# Lipoate–protein ligase: what makes an antibody fit it better?

The target is lipoate–protein ligase from Archaea, possibly a single domain of it: MKKEVTTKKAGGKLLRVKVDYTGDTINNVVLGGDFFMHPEEKIEELENSLKNTKVADVKKRVYEVVDGVVLYGVDADTIVESVLEAAK

The starting design is an antibody Fv with heavy chain HC and light chain LC, each numbered sequentially from its own first residue: VH: QVQLVQSGGEVKKPGASVKVSCKASGYTSTQLSISWVRQAPGQGLEWMGWISTRFDEAKYAQKVQGRVSMTIDTHTSTANMELRSLRSDDTAVYYCAKTVIDHNEKGDFLYMHVWGQGTTVTVSS VL: DVVMTQSPLSLPVTLGQPASISCRSSQSFNGELAKLLLSWFQQRPGQSPRRLIYKASIRDSGVPDRFSGSGSGTDFTLKISRVEAEDVGVYYCMQSSQSSPTFGGGTKVEIK

Predicted starting complex, target first:
Amino acid sequence: MKKEVTTKKAGGKLLRVKVDYTGDTINNVVLGGDFFMHPEEKIEELENSLKNTKVADVKKRVYEVVDGVVLYGVDADTIVESVLEAAK
Amino acid sequence: QVQLVQSGGEVKKPGASVKVSCKASGYTSTQLSISWVRQAPGQGLEWMGWISTRFDEAKYAQKVQGRVSMTIDTHTSTANMELRSLRSDDTAVYYCAKTVIDHNEKGDFLYMHVWGQGTTVTVSS
Amino acid sequence: DVVMTQSPLSLPVTLGQPASISCRSSQSFNGELAKLLLSWFQQRPGQSPRRLIYKASIRDSGVPDRFSGSGSGTDFTLKISRVEAEDVGVYYCMQSSQSSPTFGGGTKVEIK
């Protein structure tokens, strides 16, 4: 299944999440929108950490990657929520 | 920490082809983007192109369009750049650089951070 | 293509003194967008380039705080507050609009 979710929280930036999933397993995730990460490599590390991951593990994986990362325009909870919504 | 390790230097004749490899060590990902930049002797940096498995996309500088091919083997985390129909003015150090491509709503951006050690290619008759 | 013009081309500096390197874009971008596009690299003799600053003013981890970047629109500056012997090398700016990076011609910093 392939699904896309677009989210914009009040005062935040656009977050677009594309998920390819099978049952409760996420095969691949692509993050986009008009937010930024510092350091910038973390967006790729985050997508990679979610590859072939159980839906139940998404929150843990996101928080592990973004620890110490500066997020401009989104927060970790919004990323988790959007990935989980896209994998419904 | 990511490191980029490039293949050894090569001497080629005009009209030949060269393939330079770039292995990303300390990084296991199918989401890899790599830029190639060259530097002729005593000259500045010239971007040649990038390839991204994150977007299944490549872009080449117009100056080398039609002569260059870039690939990534995601199982070995190895990028390859092939430059064909070599000319003497292709003599340069060829660098790979770990790249982040950002197709943002505000515009398209590219960031290069970690660089390989460089591969010297000499084209002479 | 966007042309990035650096000045000076050669910058001899006395140890402990400040240095300033200019980078100018041939195209005008929105000021905040222009910042997002700009990076600075150092290439020490015989070495590959090393990124110092990206997004015009953000220093990479491990880059000494004597390096700072500023600017917007078409004009950008890299400053070294007190030049040290290890700062010898060529400095390049780079813009990346349309994911099509172009580099400035370089500024060679030397100790006189």

Every structure and every binding effect described here is predicted in silico; nothing is measured at the bench.

## 1. HC N104T

Asn104 sits in CDR-H3. What happens if its amide side chain is exchanged for the shorter, hydroxyl-bearing threonine?

The variant is inferior to the template by the score, so Asn104 stays. In the template, the Asn104 side chain hydrogen-bonds to the backbone of target Gly33 and Phe35 and also touches target Asp34 and Phe36. With Thr104 the model offers no placement reliable enough to read contacts from. A plausible reason is that threonine has no amide with which to keep those hydrogen bonds.

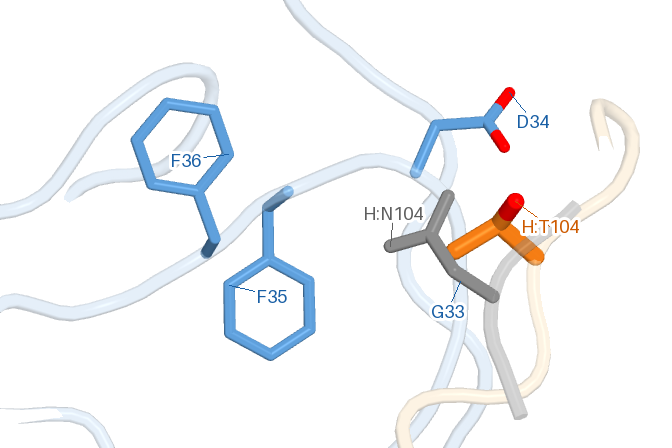
HC N104T near target residues Gly33, Asp34, Phe35 and Phe36, with the old side chain in gray, the new one in orange and the target's residues in blue. Each close-up shows one of several predicted models, with close polar atoms joined by dashes; the text counts only contacts that most of the models share.

## 2. HC F109W

Further along CDR-H3 is Phe109. Tryptophan is also aromatic, but larger. Does the extra size matter?

It is predicted to be deleterious, and the template is unchanged. Here the contacts are little help: Phe109 makes no lasting contact with the target in the template, and the Trp109 variant has no trustworthy pose. One might suspect that the bulkier ring disturbs the loop itself, but the model doesn't show this.

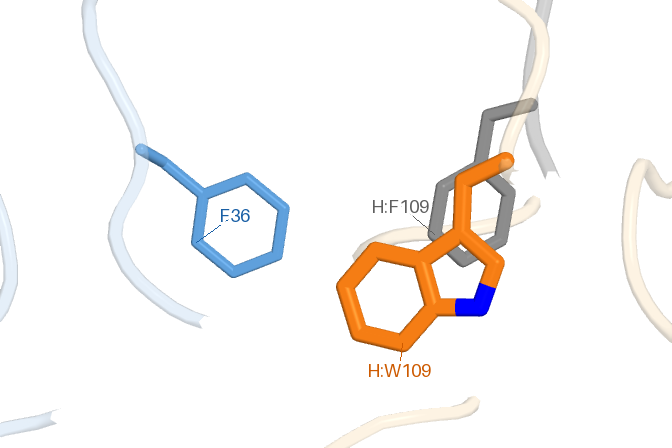
HC F109W, drawn with target residue Phe36.

## 3. HC Q31K

Now CDR-H1, where Gln31 is polar but uncharged. What does a lysine, with its positive charge, do in its place?

The modelled interaction gets far stronger, and Lys31 is carried into the template. Gln31 only grazes target Asn28 and Lys51. Lys31 hydrogen-bonds to Asn28 and to the backbone of target Val29, and it both touches and forms a salt bridge with target Glu47. The likely reason is charge: a positive side chain meets an acidic residue that glutamine could not pair with.

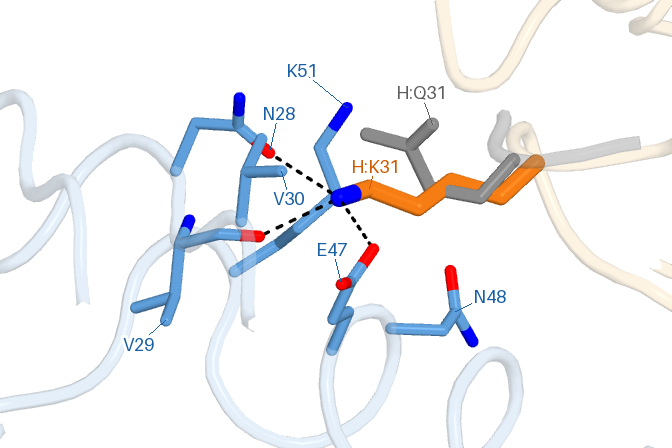
HC Q31K, with target residues Asn28, Val29, Val30, Glu47, Asn48 and Lys51.

## 4. HC N104T

The template now carries Lys31. Does the same threonine mutation at position 104 fare any differently on this new background?

It is far inferior by the score, a larger drop than on the starting design, and Asn104 stays again. In this template Asn104 hydrogen-bonds to the backbone of target Gly33 and rests against target Asp34. Once more, the threonine variant yields no pose worth interpreting. The earlier inference still fits, since the amide's hydrogen bond is not something threonine can copy exactly, but the contacts do not say why the drop is larger.

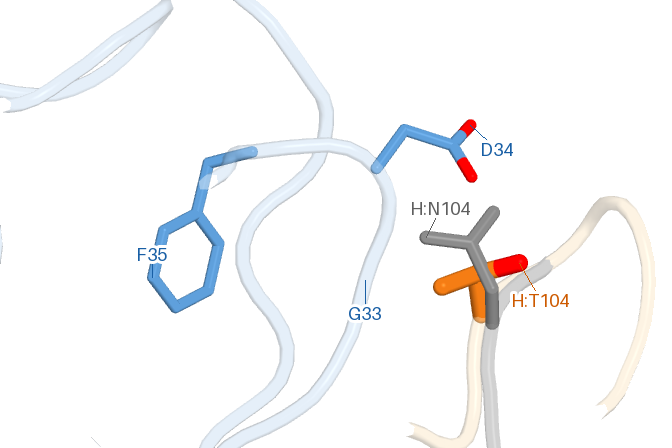
HC N104T on the template with Lys31, with target residues Gly33, Asp34 and Phe35.

## 5. HC R54H

Arg54 lies in CDR-H2. Histidine is smaller and, near neutral pH, mostly uncharged. Can it stand in for arginine?

The modelled interaction gets far weaker, and Arg54 stays. In the template this side chain does several jobs at once: it hydrogen-bonds to the backbone of target Leu31, lies against target Ile43, Glu44 and Glu47, and forms a salt bridge with Glu47. The histidine variant has no dependable pose, so the individual losses cannot be listed. Losing a long, firmly positive side chain beside two glutamates is the probable cause.

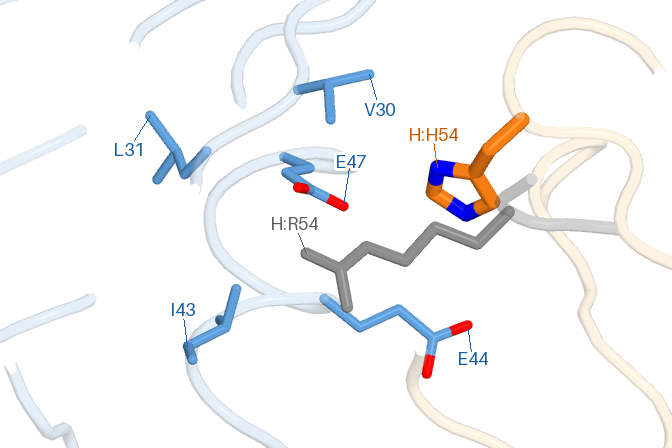
HC R54H, with target residues Val30, Leu31, Ile43, Glu44 and Glu47.

## 6. HC K31R / LC L33I / LC I58F

Three mutations arrive together. Lys31 becomes arginine, keeping its charge; Leu33 in CDR-L1 becomes its isomer isoleucine; and Ile58 in CDR-L2 becomes the larger, aromatic phenylalanine. Is this a gentle set of changes?

The score says otherwise: the variant is far inferior, and none of the three is kept. Arg31 retains the hydrogen bond to the backbone of target Val29 and the salt bridge with target Glu47, but loses the hydrogen bond to target Asn28. LC position 33 has no lasting target contact before or after. Phe58 still touches target His38 and adds Tyr72. Elsewhere, HC Arg54 loses its hydrogen bond to the backbone of Leu31 and its close contact with Glu47. Those losses may contribute, but with three mutations at once none can be singled out.

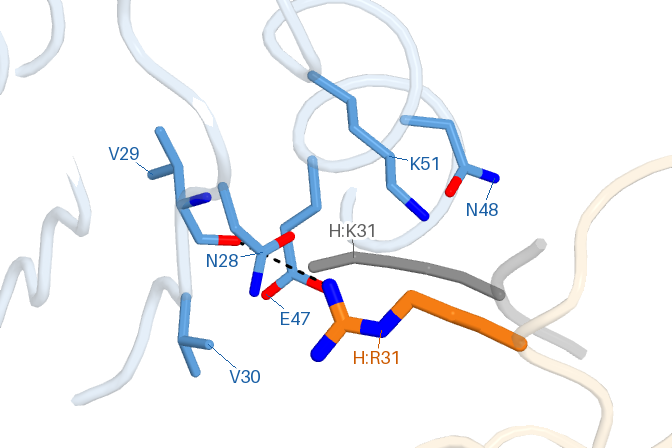
HC K31R, with target residues Asn28, Val29, Val30, Glu47, Asn48 and Lys51.

## 7. HC V100H

Val100, in CDR-H3, is small and greasy. Would a histidine, able to hydrogen-bond, make better use of the spot?

It is predicted to be deleterious, so Val100 stays. Valine rests against target Glu40 and Glu41. Histidine reaches Glu40, Ile43 and Glu44 and gains a hydrogen bond to Glu44. Yet HC Lys98 loses its salt bridge with that same Glu44, and HC Glu105 loses its backbone pairing with target Gly33. HC Arg54 gains a salt bridge with Glu44 but no longer lies against Glu47. The new hydrogen bond probably does not repay what the larger side chain displaces.

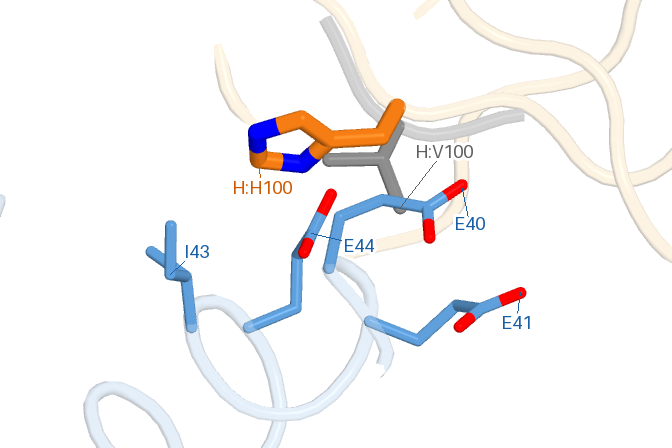
HC V100H, with target residues Glu40, Glu41, Ile43 and Glu44.

## 8. HC E105Q

Glu105 is in CDR-H3. Glutamine has nearly the same shape without the negative charge. Is the charge worth having?

The variant is inferior by the score, and Glu105 stays. In the template, Glu105 forms a salt bridge with target Arg16, touches target Leu14, Gly33 and Asp34, and pairs backbone to backbone with Gly33. Gln105 keeps the backbone pairing and the touch on Leu14 but loses the rest. It seems to give up a charge pair without gaining any new polar contact in exchange.

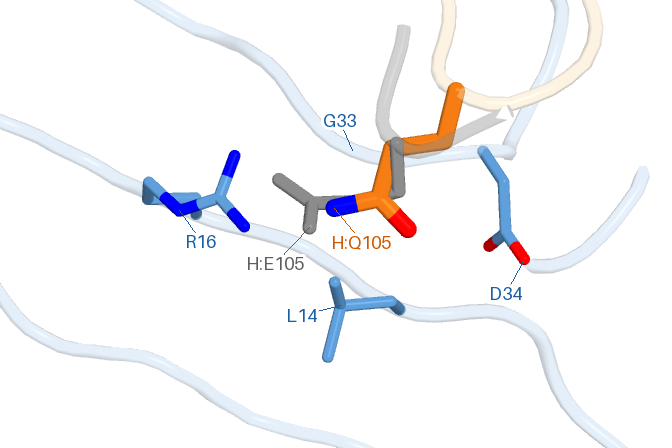
HC E105Q, with target residues Leu14, Arg16, Gly33 and Asp34.

## 9. HC E105S

Same position, different replacement. Serine is also uncharged, but much smaller. Should it behave like glutamine?

It does not: the mutation is predicted to be beneficial, and Ser105 joins the template. The salt bridge with target Arg16 and the backbone pairing with Gly33 disappear here too, but serine's backbone and its side chain each hydrogen-bond to target Asp34. A small neutral hydroxyl plausibly suits Asp34 better than glutamate, whose charge matches the aspartate's own. So what replaces a lost salt bridge matters as much as the loss.

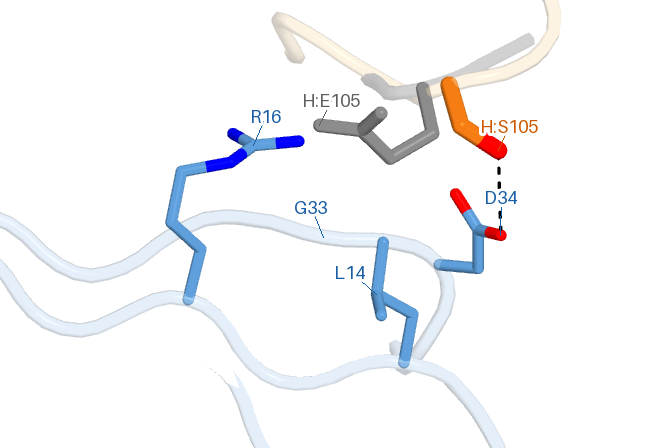
HC E105S, with target residues Leu14, Arg16, Gly33 and Asp34.

## 10. HC D102Q / HC S105K / HC Y111H

Three CDR-H3 mutations now. Asp102 loses its charge as glutamine, Ser105 gains a positive charge as lysine, and Tyr111 becomes histidine. With an aspartate on the target nearby, does the lysine pay off?

The modelled interaction gets far weaker, and all three are dropped. The contacts alone would not suggest it. Gln102, where Asp102 only brushes target Gly33, hydrogen-bonds to the backbone of target Phe35 and touches Phe36 and Ile43. Lys105 keeps the backbone hydrogen bond to target Asp34 and adds a salt bridge with it. His111 still touches target Glu40, as tyrosine does. On the debit side, HC Asn104 swaps its hydrogen bond to the backbone of Gly33 for one to Asp34, and LC Tyr54 loses its hydrogen bond to Glu40. These losses look too modest to account for the size of the drop, and the culprit remains unknown.

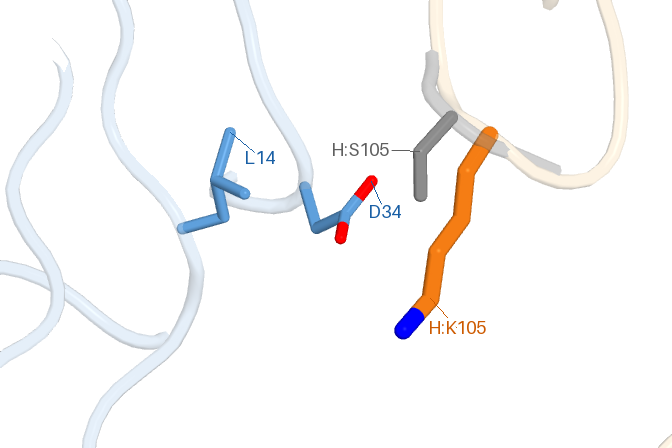
HC S105K, with target residues Leu14 and Asp34.

## 11. LC I58F

Phenylalanine at LC position 58 has appeared before, but only in company. What does it do alone?

It is inferior by the score, and Ile58 stays. Isoleucine touches target Phe36 and His38; phenylalanine keeps His38, loses Phe36 and reaches Tyr72. Around it, LC Arg51 loses its salt bridge with target Glu40, HC His113 loses its hydrogen bond to target Glu41, and HC Asn104 no longer rests against Asp34. The larger ring may be unsettling its neighbors on this template, at a cost that the contact with Tyr72 does not cover.

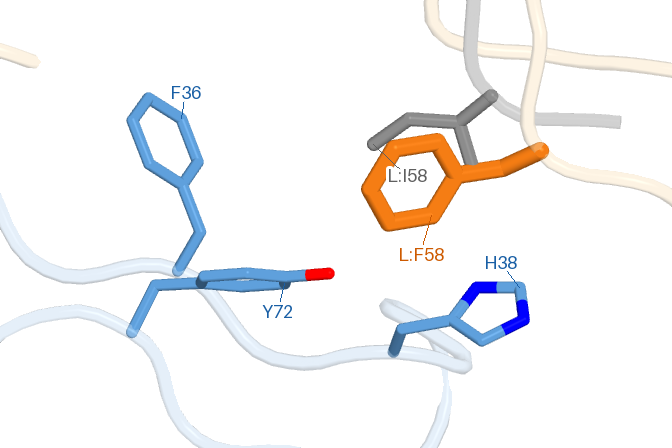
LC I58F, with target residues Phe36, His38 and Tyr72.

## 12. HC Y27L / LC K55R / LC I58V

Tyr27 in CDR-H1 becomes leucine, Lys55 in CDR-L2 becomes arginine with its charge intact, and Ile58 is trimmed to valine. Do such changes add up to anything?

Together they are predicted to be neutral, and the template is left as it is. Tyr27 has only a faint contact with target Glu44, and Leu27 has none that lasts. Arg55 touches target Phe36 just as lysine does. Val58 keeps His38 but loses Phe36. Elsewhere, HC Lys31 loses its hydrogen bonds to Asn28 and the backbone of Val29, while LC Tyr54 gains one to the backbone of Glu40. Gains and losses may simply offset each other.

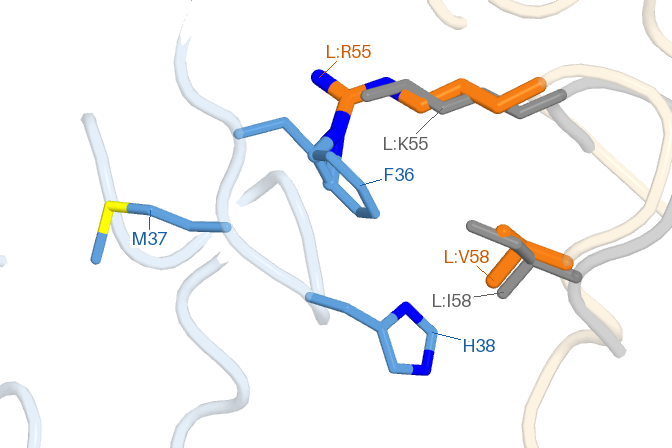
LC I58V and LC K55R, with target residues Phe36, Met37 and His38.

## 13. HC R54F / HC K98R / HC S105T

Arg54 becomes a neutral aromatic, Lys98 in CDR-H3 becomes arginine, and Ser105 becomes threonine, which keeps the hydroxyl. Can the interface absorb all three?

The variant is far inferior by the score, and nothing is carried forward. In the template, Arg54 hydrogen-bonds to the backbone of target Leu31 and pairs with Glu47, Lys98 forms a salt bridge with Glu44, and Ser105 hydrogen-bonds to Asp34. The variant has no reliable pose, so the fate of each contact is unknown. Removing Arg54's charge is a reasonable suspect, though this combination cannot prove it.

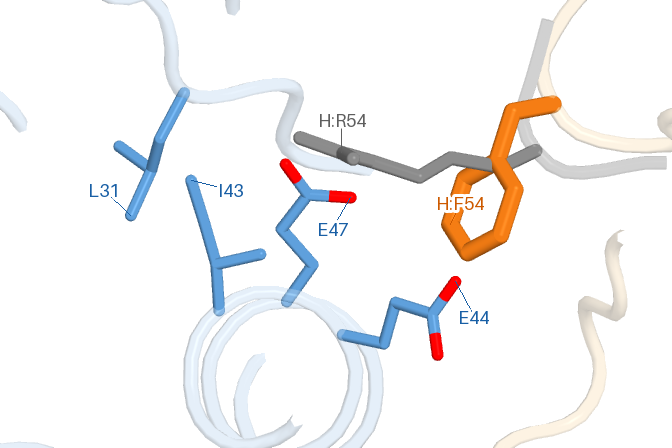
HC R54F, the variant laid onto the earlier design's pose, with target residues Leu31, Ile43, Glu44 and Glu47.

## 14. HC H103D

His103, in CDR-H3, lies near target Arg16. Does an aspartate, bringing a negative charge, improve matters?

By the score it makes no real difference, and His103 stays. The contacts look better on paper: where histidine only skims Arg16 and Gly33, Asp103 forms a salt bridge with Arg16 and pairs backbone to backbone with Gly33. Against that, HC Asn104 loses its contact with Asp34. A new salt bridge, it seems, need not bring a predicted gain.

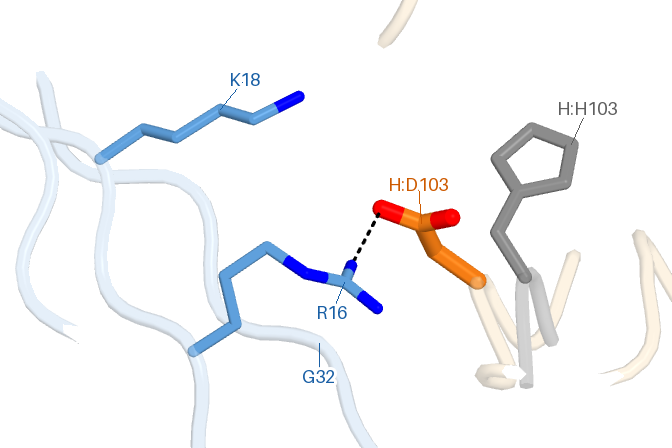
HC H103D, with target residues Arg16, Lys18 and Gly32.

## 15. HC R54M

Methionine is long and flexible like arginine, but uncharged. Is length enough at position 54?

The modelled interaction gets far weaker, and Arg54 stays. The template's hydrogen bond to the backbone of target Leu31, its salt bridge with Glu47 and its contact with Ile43 have no readable counterpart, because the variant lacks a reliable pose. This time the mutation stands alone, so the drop belongs to position 54. Reach without charge is apparently insufficient beside Glu47.

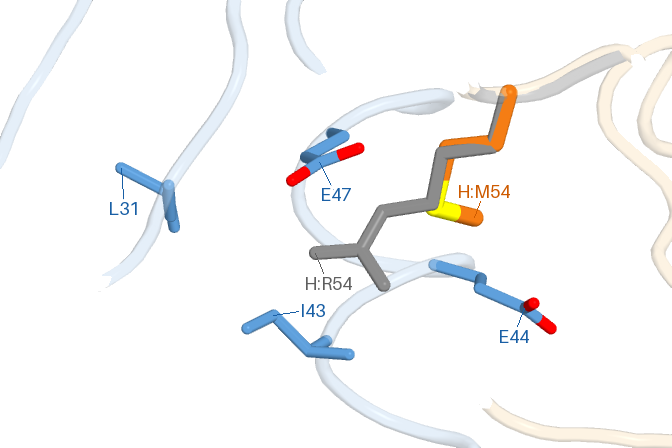
HC R54M, the variant laid onto the earlier design's pose, with target residues Leu31, Ile43, Glu44 and Glu47.

## 16. HC D102M / HC N104T / LC I58F

Asp102 becomes the greasy methionine, and two familiar mutations, N104T and I58F, come with it. What should we expect of the trio?

It is superior by the score, and all three enter the template. Met102 touches target Gly32, Phe35 and Ile43, where Asp102 only brushes Gly33. Thr104 gives up asparagine's hydrogen bond to the backbone of Gly33 but still rests against that residue. Phe58 keeps His38 and loses Phe36. A nonpolar side chain plausibly suits Phe35 and Ile43 better than a charged one, but D102M is never tried alone, so the credit stays shared. Note too that both earlier tests of N104T have Glu105 beside it, not Ser105.

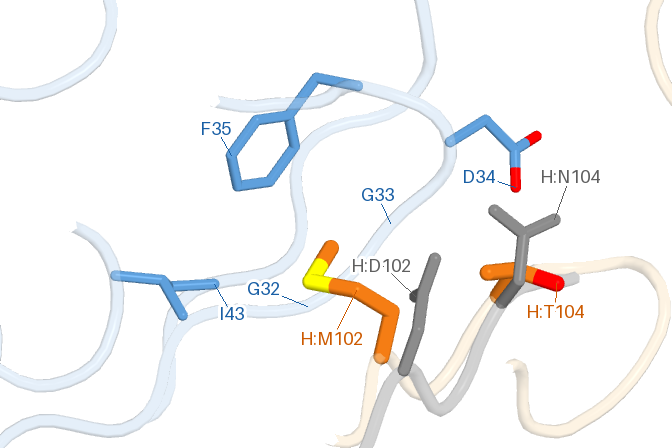
HC D102M and HC N104T, with target residues Gly32, Gly33, Asp34, Phe35 and Ile43.

## The best design

This last variant is the best overall, and is predicted to be far better than the starting design. It carries HC Q31K, D102M, N104T and E105S, and LC I58F: VH: QVQLVQSGGEVKKPGASVKVSCKASGYTSTKLSISWVRQAPGQGLEWMGWISTRFDEAKYAQKVQGRVSMTIDTHTSTANMELRSLRSDDTAVYYCAKTVIMHTSKGDFLYMHVWGQGTTVTVSS VL: DVVMTQSPLSLPVTLGQPASISCRSSQSFNGELAKLLLSWFQQRPGQSPRRLIYKASFRDSGVPDRFSGSGSGTDFTLKISRVEAEDVGVYYCMQSSQSSPTFGGGTKVEIK

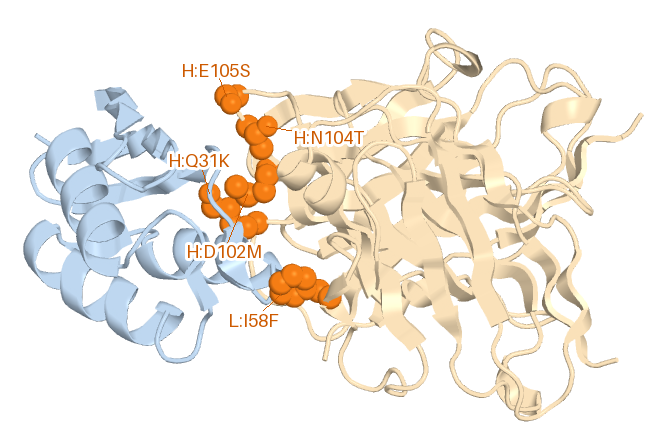
The whole final complex, with the target in pale blue, the binder in pale orange and the side chains that differ from the start as orange spheres.

## What does this target want from a binder?

Above all, the predictions favor positive charge facing the acidic helix that holds Glu40, Glu41, Glu44 and Glu47. HC position 54 wants arginine: histidine and methionine each fail badly alone, and phenylalanine fails in company. HC position 31 favors lysine clearly over glutamine, while arginine there is tested only within a losing trio. HC Lys98 and LC Arg51 pair with Glu44 and Glu40 in the best model and are sensible to keep, though neither is tested alone.

Around Gly33 and Asp34, the predictions favor something small that can hydrogen-bond. At HC position 105, serine beats glutamate, which in turn beats glutamine; lysine and threonine appear only in losing combinations. At HC position 102, methionine looks promising against Phe35 and Ile43, with its share of the gain unproven. HC position 100 prefers valine to histidine, and HC position 109 prefers phenylalanine to tryptophan.

Two positions depend on their surroundings. HC N104T loses alone twice and LC I58F loses alone once, yet both belong to the best design, so neither is a safe mutation by itself. What to avoid, then, is removing the charge at HC 54, enlarging HC 100 or 109, and trusting a new salt bridge or hydrogen bond without asking what its neighbors lose.